A tryptophan in a loop near the start of the chain marks one part of this binding site, which also takes in aromatic, acidic and small residues from helices, strands and other loops. The target is a DUF6226 family protein from Nocardioides, and the binder is an 86-residue minibinder. All structures and binding effects here are computed, not measured.

Target sequence: MGTFNWDWANGGPPDAAYSRVTRDLAAVCADFVAWLDRLPGELGATYDCSTSVDGGVTTITPSDRAASPLRLERREHDGGGTIVVVGFGRQCSEWVTDCLCDACDGDSAEFIEAAEDLVAVVTGGFDEFRRDHEEGYLAQGRGGASSSGPGVTGEFFEVTWTPWRRR

Starting binder: MKKLKNKENIGYYLYLELVRLDYKDGNATNTKVIRRVGKILGKSPSELSVKILRKAHQSKYLISQTDDEEKILEIIEELLEVIEEN

Predicted starting complex, target first:
């Protein structure tokens, strides 16, 4: 549940809220950061994988080479919160937090939900592709999420990433 | 000069993504909306102009209020106009 809970039926946030940060972003992100800190251990207990940390990037690597690693990049937001980008496959990356302005009114519960969806895509297996006019990924498992966007001219590929193996 | 890959593809993906973000509780999160729009445009959400951010949020709200396909396409067209102008 956000702080402001803007009412879009009545026009939503004012324009100024899009360039304004009045919330304590460290506090806004605190539960999400705690969740991120626990995630490698929880995945390690569930799946056959290992964790490494290098330069602000945590990489959780399944033992099965046909399965995709999960990369968690963290850096500090100018206003004190945490920017998190989730990387997976050959080229997929998703910003879980980036705009922390008052208008977006994001909170840790929302960020955790978004990150959990991405973790489920990676551990459940997905197809990754770049085709003519389309690139993205498509989850194979239950509750799968997907993302696609305009492709680029260049090297096409299709990769099937297998589900992570449970311990 | 900023190059968009293909305007027809942008609108198609905006349609797919904004329709798919329909939450069961009827409460579209502003963060998820701009994350998806940013992905389609090849930008992080913080790189998007305020006009694009606001129009994207409004568009998702309006899409959630209708099942009329022609209305949804009109909403996406208006969002594309804002994207092109900004």
């Amino acid at each position: 549940m956000g702080t402001f809970n803007w009412d879009w039926a009545n026009g939503g946030p004012p324009d100024a809220a899009y360039s304004r940060v009045t919330r304590d972003l460290a506090a806004v992100c605190a539960d999400f950061v705690a969740w991120l800190d626990r995630l490698p251990g929880e995945l390690g207990a569930t799946y056959d994988c290992s964790t490494s940390v290098d330069g602000g990037v945590t990489t959780i690597t399944p033992s099965d080479r046909a399965a995709s690693p999960l990369r968690l990049e963290r850096r500090e937001h100018d206003g004190g919160g945490t920017i998190v980008v989730v990387g997976f496959g050959r080229q997929c990356s998703e910003w879980v937090t980036d705009c922390l302005c008052d208008a977006c009114d994001g909170d840790s519960a929302e960020f955790i939900e978004a990150a959990e969806d991405l973790v489920a895509v990676v551990t459940g297996g997905f197809d990754e592709f770049r085709r003519d006019h389309e690139e993205g990924y498509l989850a194979q498992g239950r509750g799968g999420a997907s993302s696609s966007g305009p492709g680029v001219t260049g090297e096409f590929f299709e990769v099937t990433w297998t589900p992570w193996r449970r311990r | 000069m900023k190059k968009l890959k293909n305007k027809e593809n942008i609108g198609y993906y905006l349609y797919l993504e904004l329709v798919r973000l329909d939450y069961k509780d009827g409460n579209a999160t502003n963060t998820k909306v701009i994350r998806r729009v940013g992905k389609i445009l090849g930008k992080s959400p913080s790189e998007l102009s305020v006009k694009i951010l606001r129009k994207a949020h409004q568009s998702k709200y309006l899409i959630s209020q209708t099942d009329d396909e022609e209305k949804i396409l009109e909403i996406i067209e208006e969002l594309l106009e804002v994207i092109e102008e900004n």

Changed positions belong to the binder, and the partners they contact belong to the target. Each design is built on and compared with the working design, the best so far, and its changes are kept only where stated.

What does E17L/K39N/H57L do? Glu17 and Lys39 hydrogen-bond to the backbone of target Ser148 and Ser93, respectively, while His57 touches Trp8 and bonds to Tyr18.

Prediction: The design ranks worse. Leu17 has no lasting contact, Leu57 keeps only Trp8, and Asn39 bonds to Glu94 as the binder shifts. Leucine's inability to form side-chain hydrogen bonds may explain the loss.

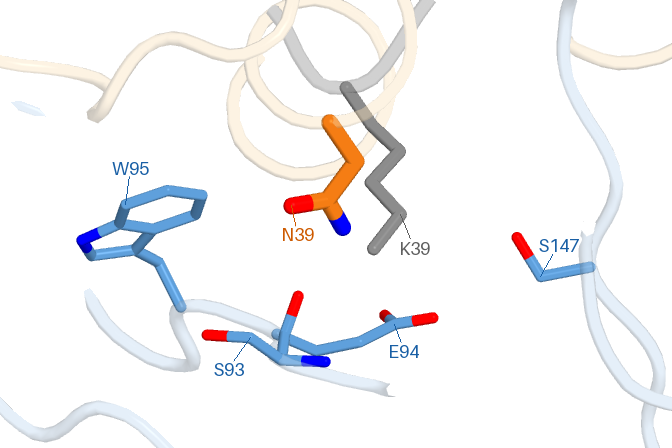
K39N beside target Ser93, Glu94 and Trp95, with the old side chain gray, the new one orange and target residues blue. In every panel, a dashed line is a polar contact in that particular model; the discussion ignores those that don't recur across predictions.

How does E17M/N30Q fare? Glu17 bonds to the target backbone, whereas Asn30 only grazes Trp8, Ala103 and Cys104.

Prediction: Computed binding goes down. The binder shifts, with Gln30 resting against Trp8 and Met17 disengaged. The added packing probably cannot replace the glutamate's hydrogen bond.

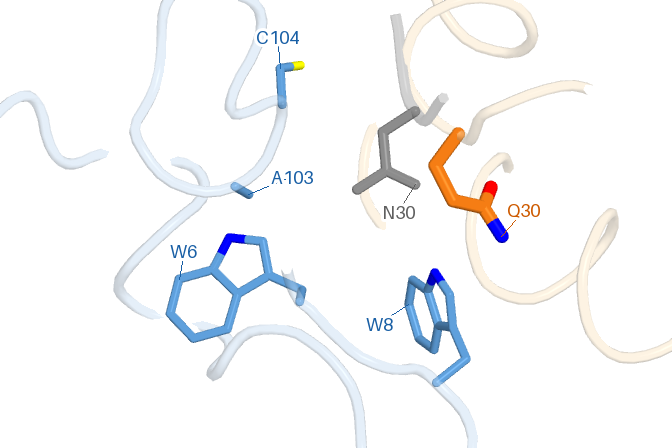
N30Q near target Trp8, Ala103 and Cys104.

What follows from T31W/R35L/Y61N? Thr31 bonds to target Glu110, Arg35 lies against Trp95, and Tyr61 covers Trp8 and Ala9.

Prediction: The design ranks far worse. It cannot be placed reliably, so its contacts offer no explanation. Crowding by tryptophan and the loss of Tyr61's ring are both possibilities.

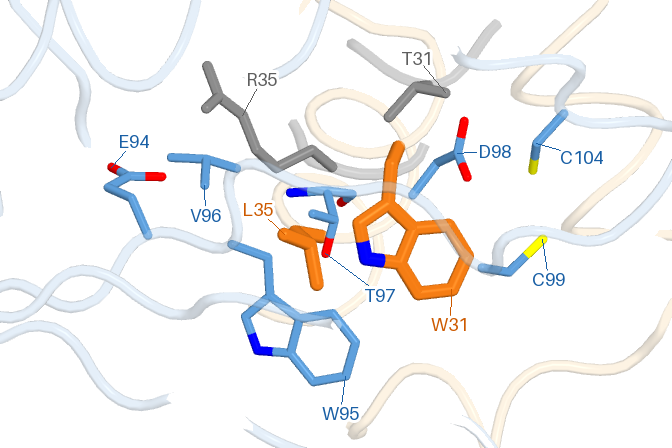
T31W/R35L among target Trp95, Asp98, Cys99 and Cys104.

Where does K39E/Y61V rank? Lys39 reaches the backbone of target Ser93, and Tyr61 meets Trp8 and Ala9.

Prediction: There is a large predicted loss, again without a trustworthy binding arrangement. Glutamate may be repelled by target Glu94, and valine offers less surface than tyrosine, but neither cause is isolated.

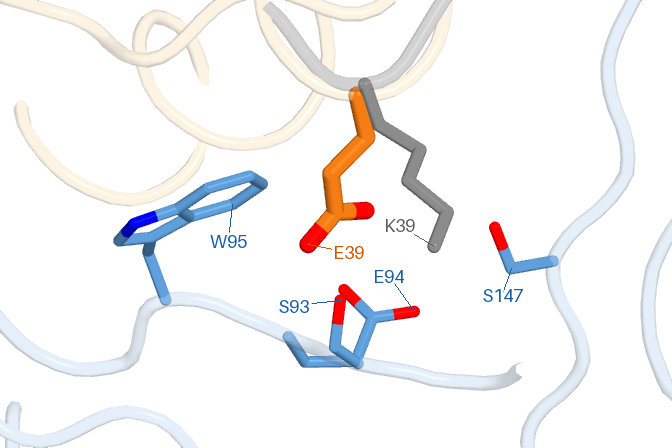
K39E, overlaid on the earlier design's pose, near target Ser93, Glu94 and Trp95.

What comes of N30H/Q58M? Asn30 brushes target Trp8, and Gln58 rests against it.

Prediction: The design scores about level. His30 bonds to Trp8 and Met58 adds contact with Gly11, but binder Ser44 and Ser46 lose their bonds to target Asp98. These effects may cancel.

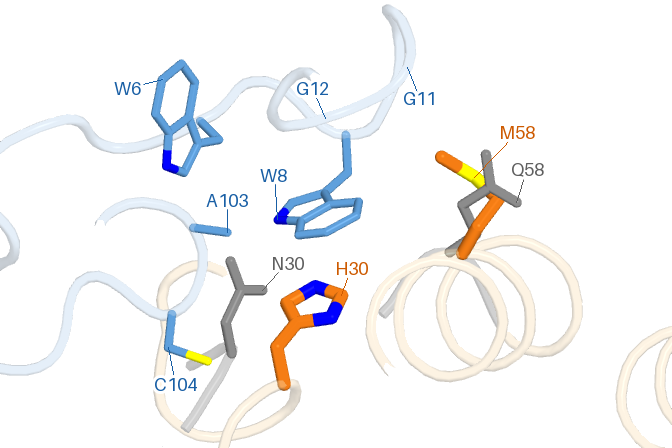
N30H/Q58M around target Trp8, Gly11 and Cys104.

How does N30H/R35K/I40F compare? Asn30 skims target Trp8, Arg35 leans on Trp95, and Ile40 just reaches Ser148 and Pro150.

Prediction: The modelled interface deteriorates. His30 meets Trp8 and Lys35 bonds to the Val96 backbone, while Phe40 hardly engages. The binder shifts and gives up some contact with Glu110 and Asp98, perhaps to accommodate phenylalanine.

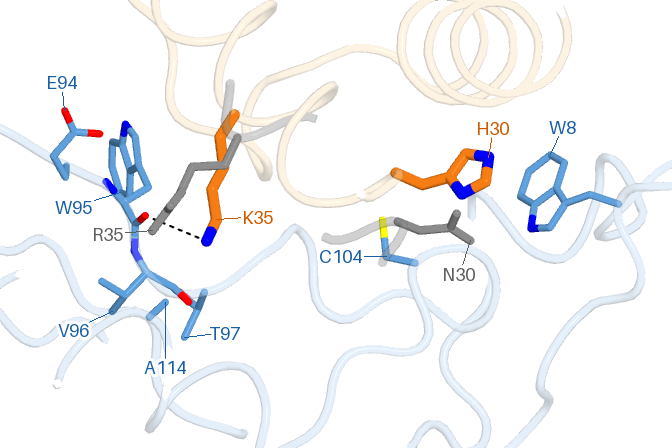
N30H/R35K with target Trp8, Trp95, Val96 and Thr97.

What is the effect of N9V/R20Q? Asn9, in a loop, has no regular partner, and Arg20, in the first helix, bonds to target Ser146.

Prediction: Computed binding is essentially unchanged. Gln20 loses the bond, while Val9 and binder Ile40 settle against target Pro150. This nonpolar packing may compensate.

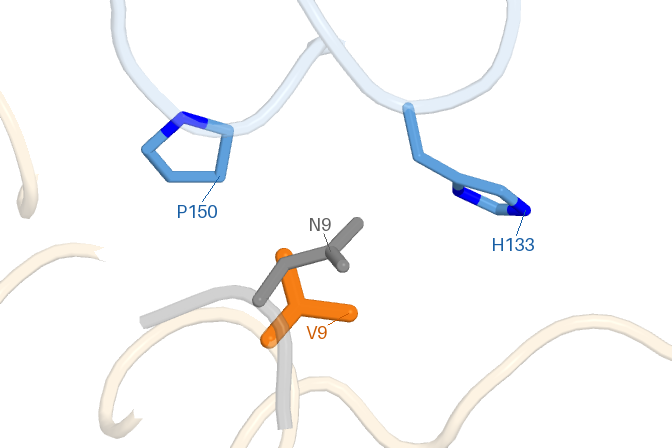
N9V beside target His133 and Pro150.

What happens with R36Y/L53F? Arg36 lightly touches target Ser146 and Ser147, and Leu53, in the third helix, sits against Tyr18.

Prediction: It scores below the working design. Its placement is too uncertain to read contacts from, though either ring might be too bulky for its position.

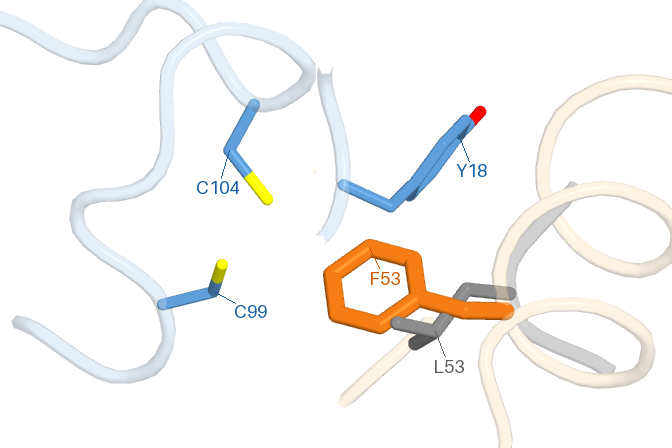
L53F near target Tyr18, Cys99 and Cys104.

What does S44P/H57Q bring? Ser44, in a loop, touches target Trp95 and bonds to Asp98, while His57 contacts Trp8 and bonds to Tyr18.

Prediction: It ranks better and becomes the working design. Gln57 preserves histidine's contacts, and Pro44 keeps Trp95 without the Asp98 bond. Contacts alone do not explain the gain, although proline may stiffen the loop usefully.

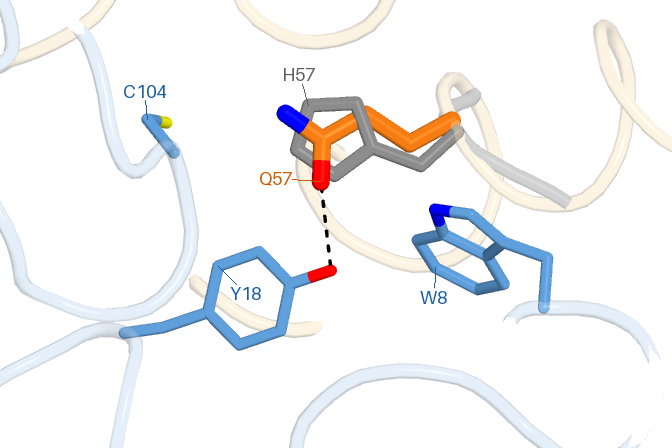
H57Q with target Trp8, Tyr18 and Cys104.

How does I34V/R35N fare? In the second helix, Ile34 lies against target Cys99 and Cys104, and Arg35 against Trp95.

Prediction: Computed binding goes up, and both changes are kept. Val34 only grazes Cys104, but Asn35 bonds to the backbone of Trp95 and Val96, and binder Arg36 gains a bond to Ser147. A short amide, able to donate and accept hydrogen bonds, plausibly suits this target strand.

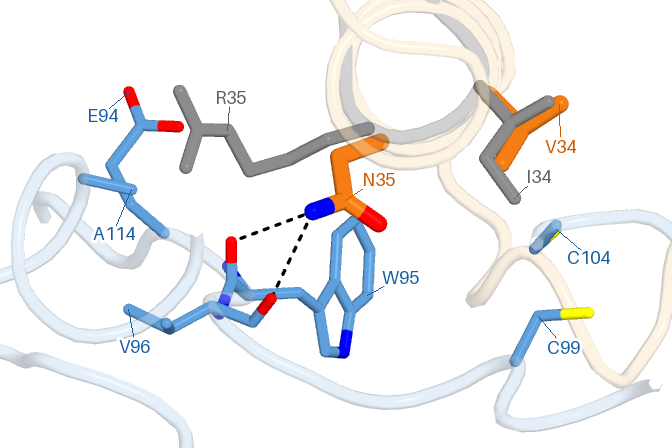
I34V/R35N beside target Trp95, Val96, Cys99 and Cys104.

Where does L16Y/P44M rank? Leu16 has no consistent contact, and Pro44 rests on target Trp95.

Prediction: It ranks worse. Tyr16 brushes Ser146, and Met44 reaches Arg75 as well as Trp95. However, binder Thr31, Asn35 and Ser46 lose bonds to Glu110, Val96 and Asp98, respectively, suggesting that proline helps position this region.

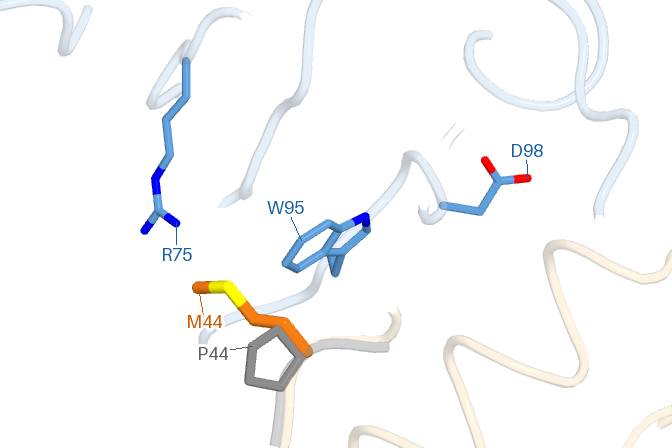
P44M near target Arg75, Trp95 and Asp98.

What follows from N35S/K43T/L53Q? Asn35 bonds to the target strand, Lys43 skims Trp95, and Leu53 meets Tyr18.

Prediction: The result is a predicted loss. Thr43 and Gln53 keep similar contacts, but Ser35 scarcely reaches Trp95, and binder Arg36 loses its Ser147 bond. Serine is probably too short to bridge to the strand's backbone.

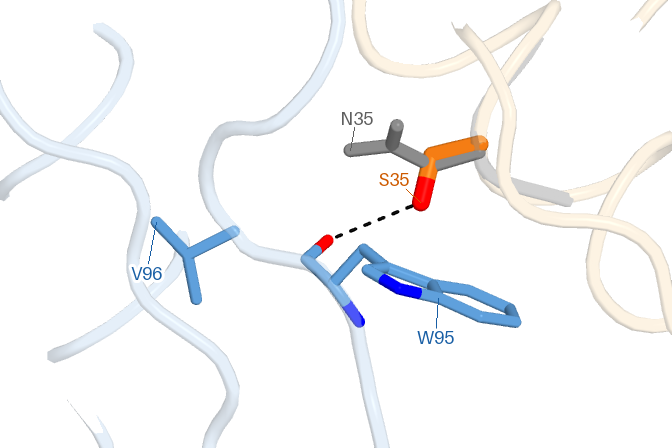
N35S beside target Trp95 and Val96.

What does Q57E/Y61V do? Gln57 touches target Trp8 and Tyr18, bonding to the latter, and Tyr61 covers Trp8 and Ala9.

Prediction: Computed binding goes down sharply. Val61 retains its partners, and Glu57 keeps the Tyr18 bond without packing against it. Binder Thr29 and Asn30 lose bonds, and binder Asp25 approaches the similarly charged target Asp117. Every design lacking Tyr61 ranks far worse, which implicates its ring, though the new charge may also cost.

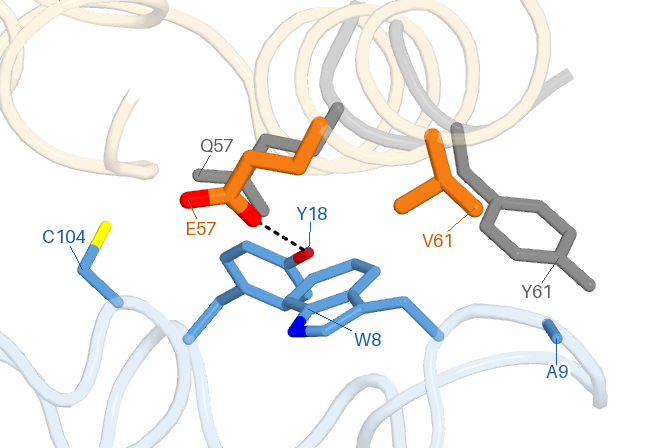
Q57E/Y61V with target Trp8, Ala9 and Tyr18.

What comes of K24R/T31V/K60Y? Neither lysine holds a target contact, and Thr31 bonds to Glu110.

Prediction: The modelled interface improves, making this the working design. Val31 nestles against Cys104, Glu110 and Phe111, Arg24 reaches Gly144, and binder Ile10 meets Pro150, while Tyr60 has no stable partner. Valine, threonine's size but nonpolar, may suit this partly hydrophobic patch, though its share of the gain is unknown.

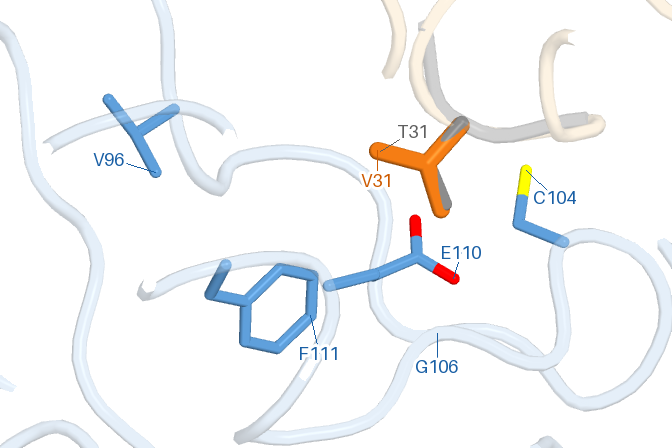
T31V among target Cys104, Glu110 and Phe111.

How does L53I/R54K compare? Both residues touch target Tyr18, and Arg54 also forms a salt bridge with Asp15 and bonds to the backbone of Gly11 and Pro13.

Prediction: The ranking stays about the same. Ile53 still meets Tyr18, and Lys54 keeps arginine's partners except Gly11, adding Trp8. Conserving hydrophobicity and charge appears sufficient.

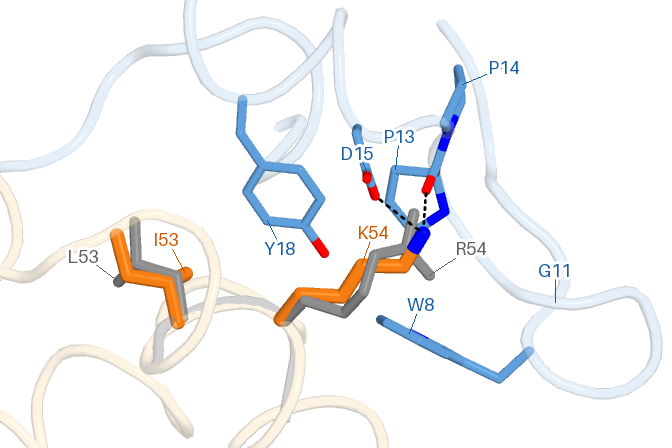
L53I/R54K near target Trp8, Pro13, Asp15 and Tyr18.

What happens with E17D/V31Q? Glu17 now bonds to the backbone of target Ser147, and Val31 sits against Cys104, Glu110 and Phe111.

Prediction: It scores below the working design. Asp17 loses contact, presumably for lack of reach. Gln31 bonds to the Cys99 backbone and keeps Cys104 but leaves Glu110 and Phe111, possibly a poor trade.

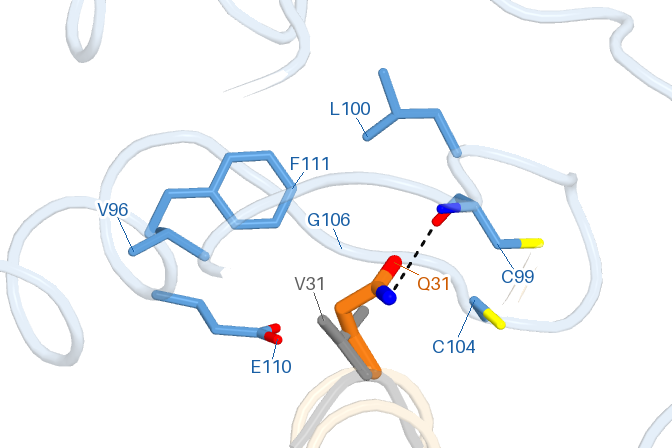
V31Q among target Cys99, Cys104, Glu110 and Phe111.

What is the effect of N9E/I40L? Asn9 grazes target Pro150, and Ile40 skims Ser147 through Gly149.

Prediction: Computed binding goes down. Glu9 lies against Pro150, and Leu40 remains marginal. Binder Glu8 and Ile10 lose their packing, while Lys39 trades its Ser93 bond for a salt bridge with Glu94. These indirect losses may outweigh the new contacts.

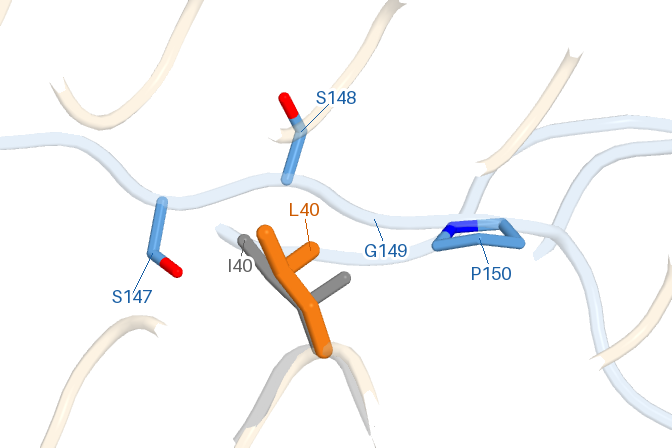
I40L alongside target Ser147, Ser148, Gly149 and Pro150.

The best design overall carries K24R/T31V/I34V/R35N/S44P/H57Q/K60Y. It ranks far better than the start, and its interface is predicted with confidence.

Final binder: MKKLKNKENIGYYLYLELVRLDYRDGNATNVKVVNRVGKILGKPPSELSVKILRKAQQSYYLISQTDDEEKILEIIEELLEVIEEN

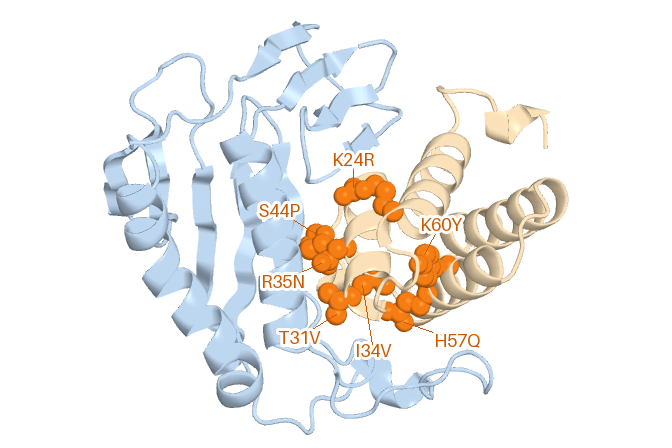
The final complex, with the target pale blue, the binder pale orange and side chains that differ from the start as orange spheres.

Around target Trp8 and Tyr18, the predictions favor a binder with an aromatic Tyr61, a neutral hydrogen-bonding Gln57 and an aliphatic residue at 53, plus a positive charge at 54 facing target Asp15. In the second helix, they favor a small nonpolar Val31 against target Phe111, the Asn35 amide along the backbone of Trp95 and Val96, and Lys39 reaching Ser93. Binder Pro44 beside Trp95 and Glu17, long enough to reach the Ser147 backbone, complete the pattern.

Because the changes come in groups, these preferences are inferences. The predictions disfavor shrinking binder Tyr61, replacing Glu17 with shorter or nonpolar side chains, enlarging position 31, and placing acids at 39 or 57.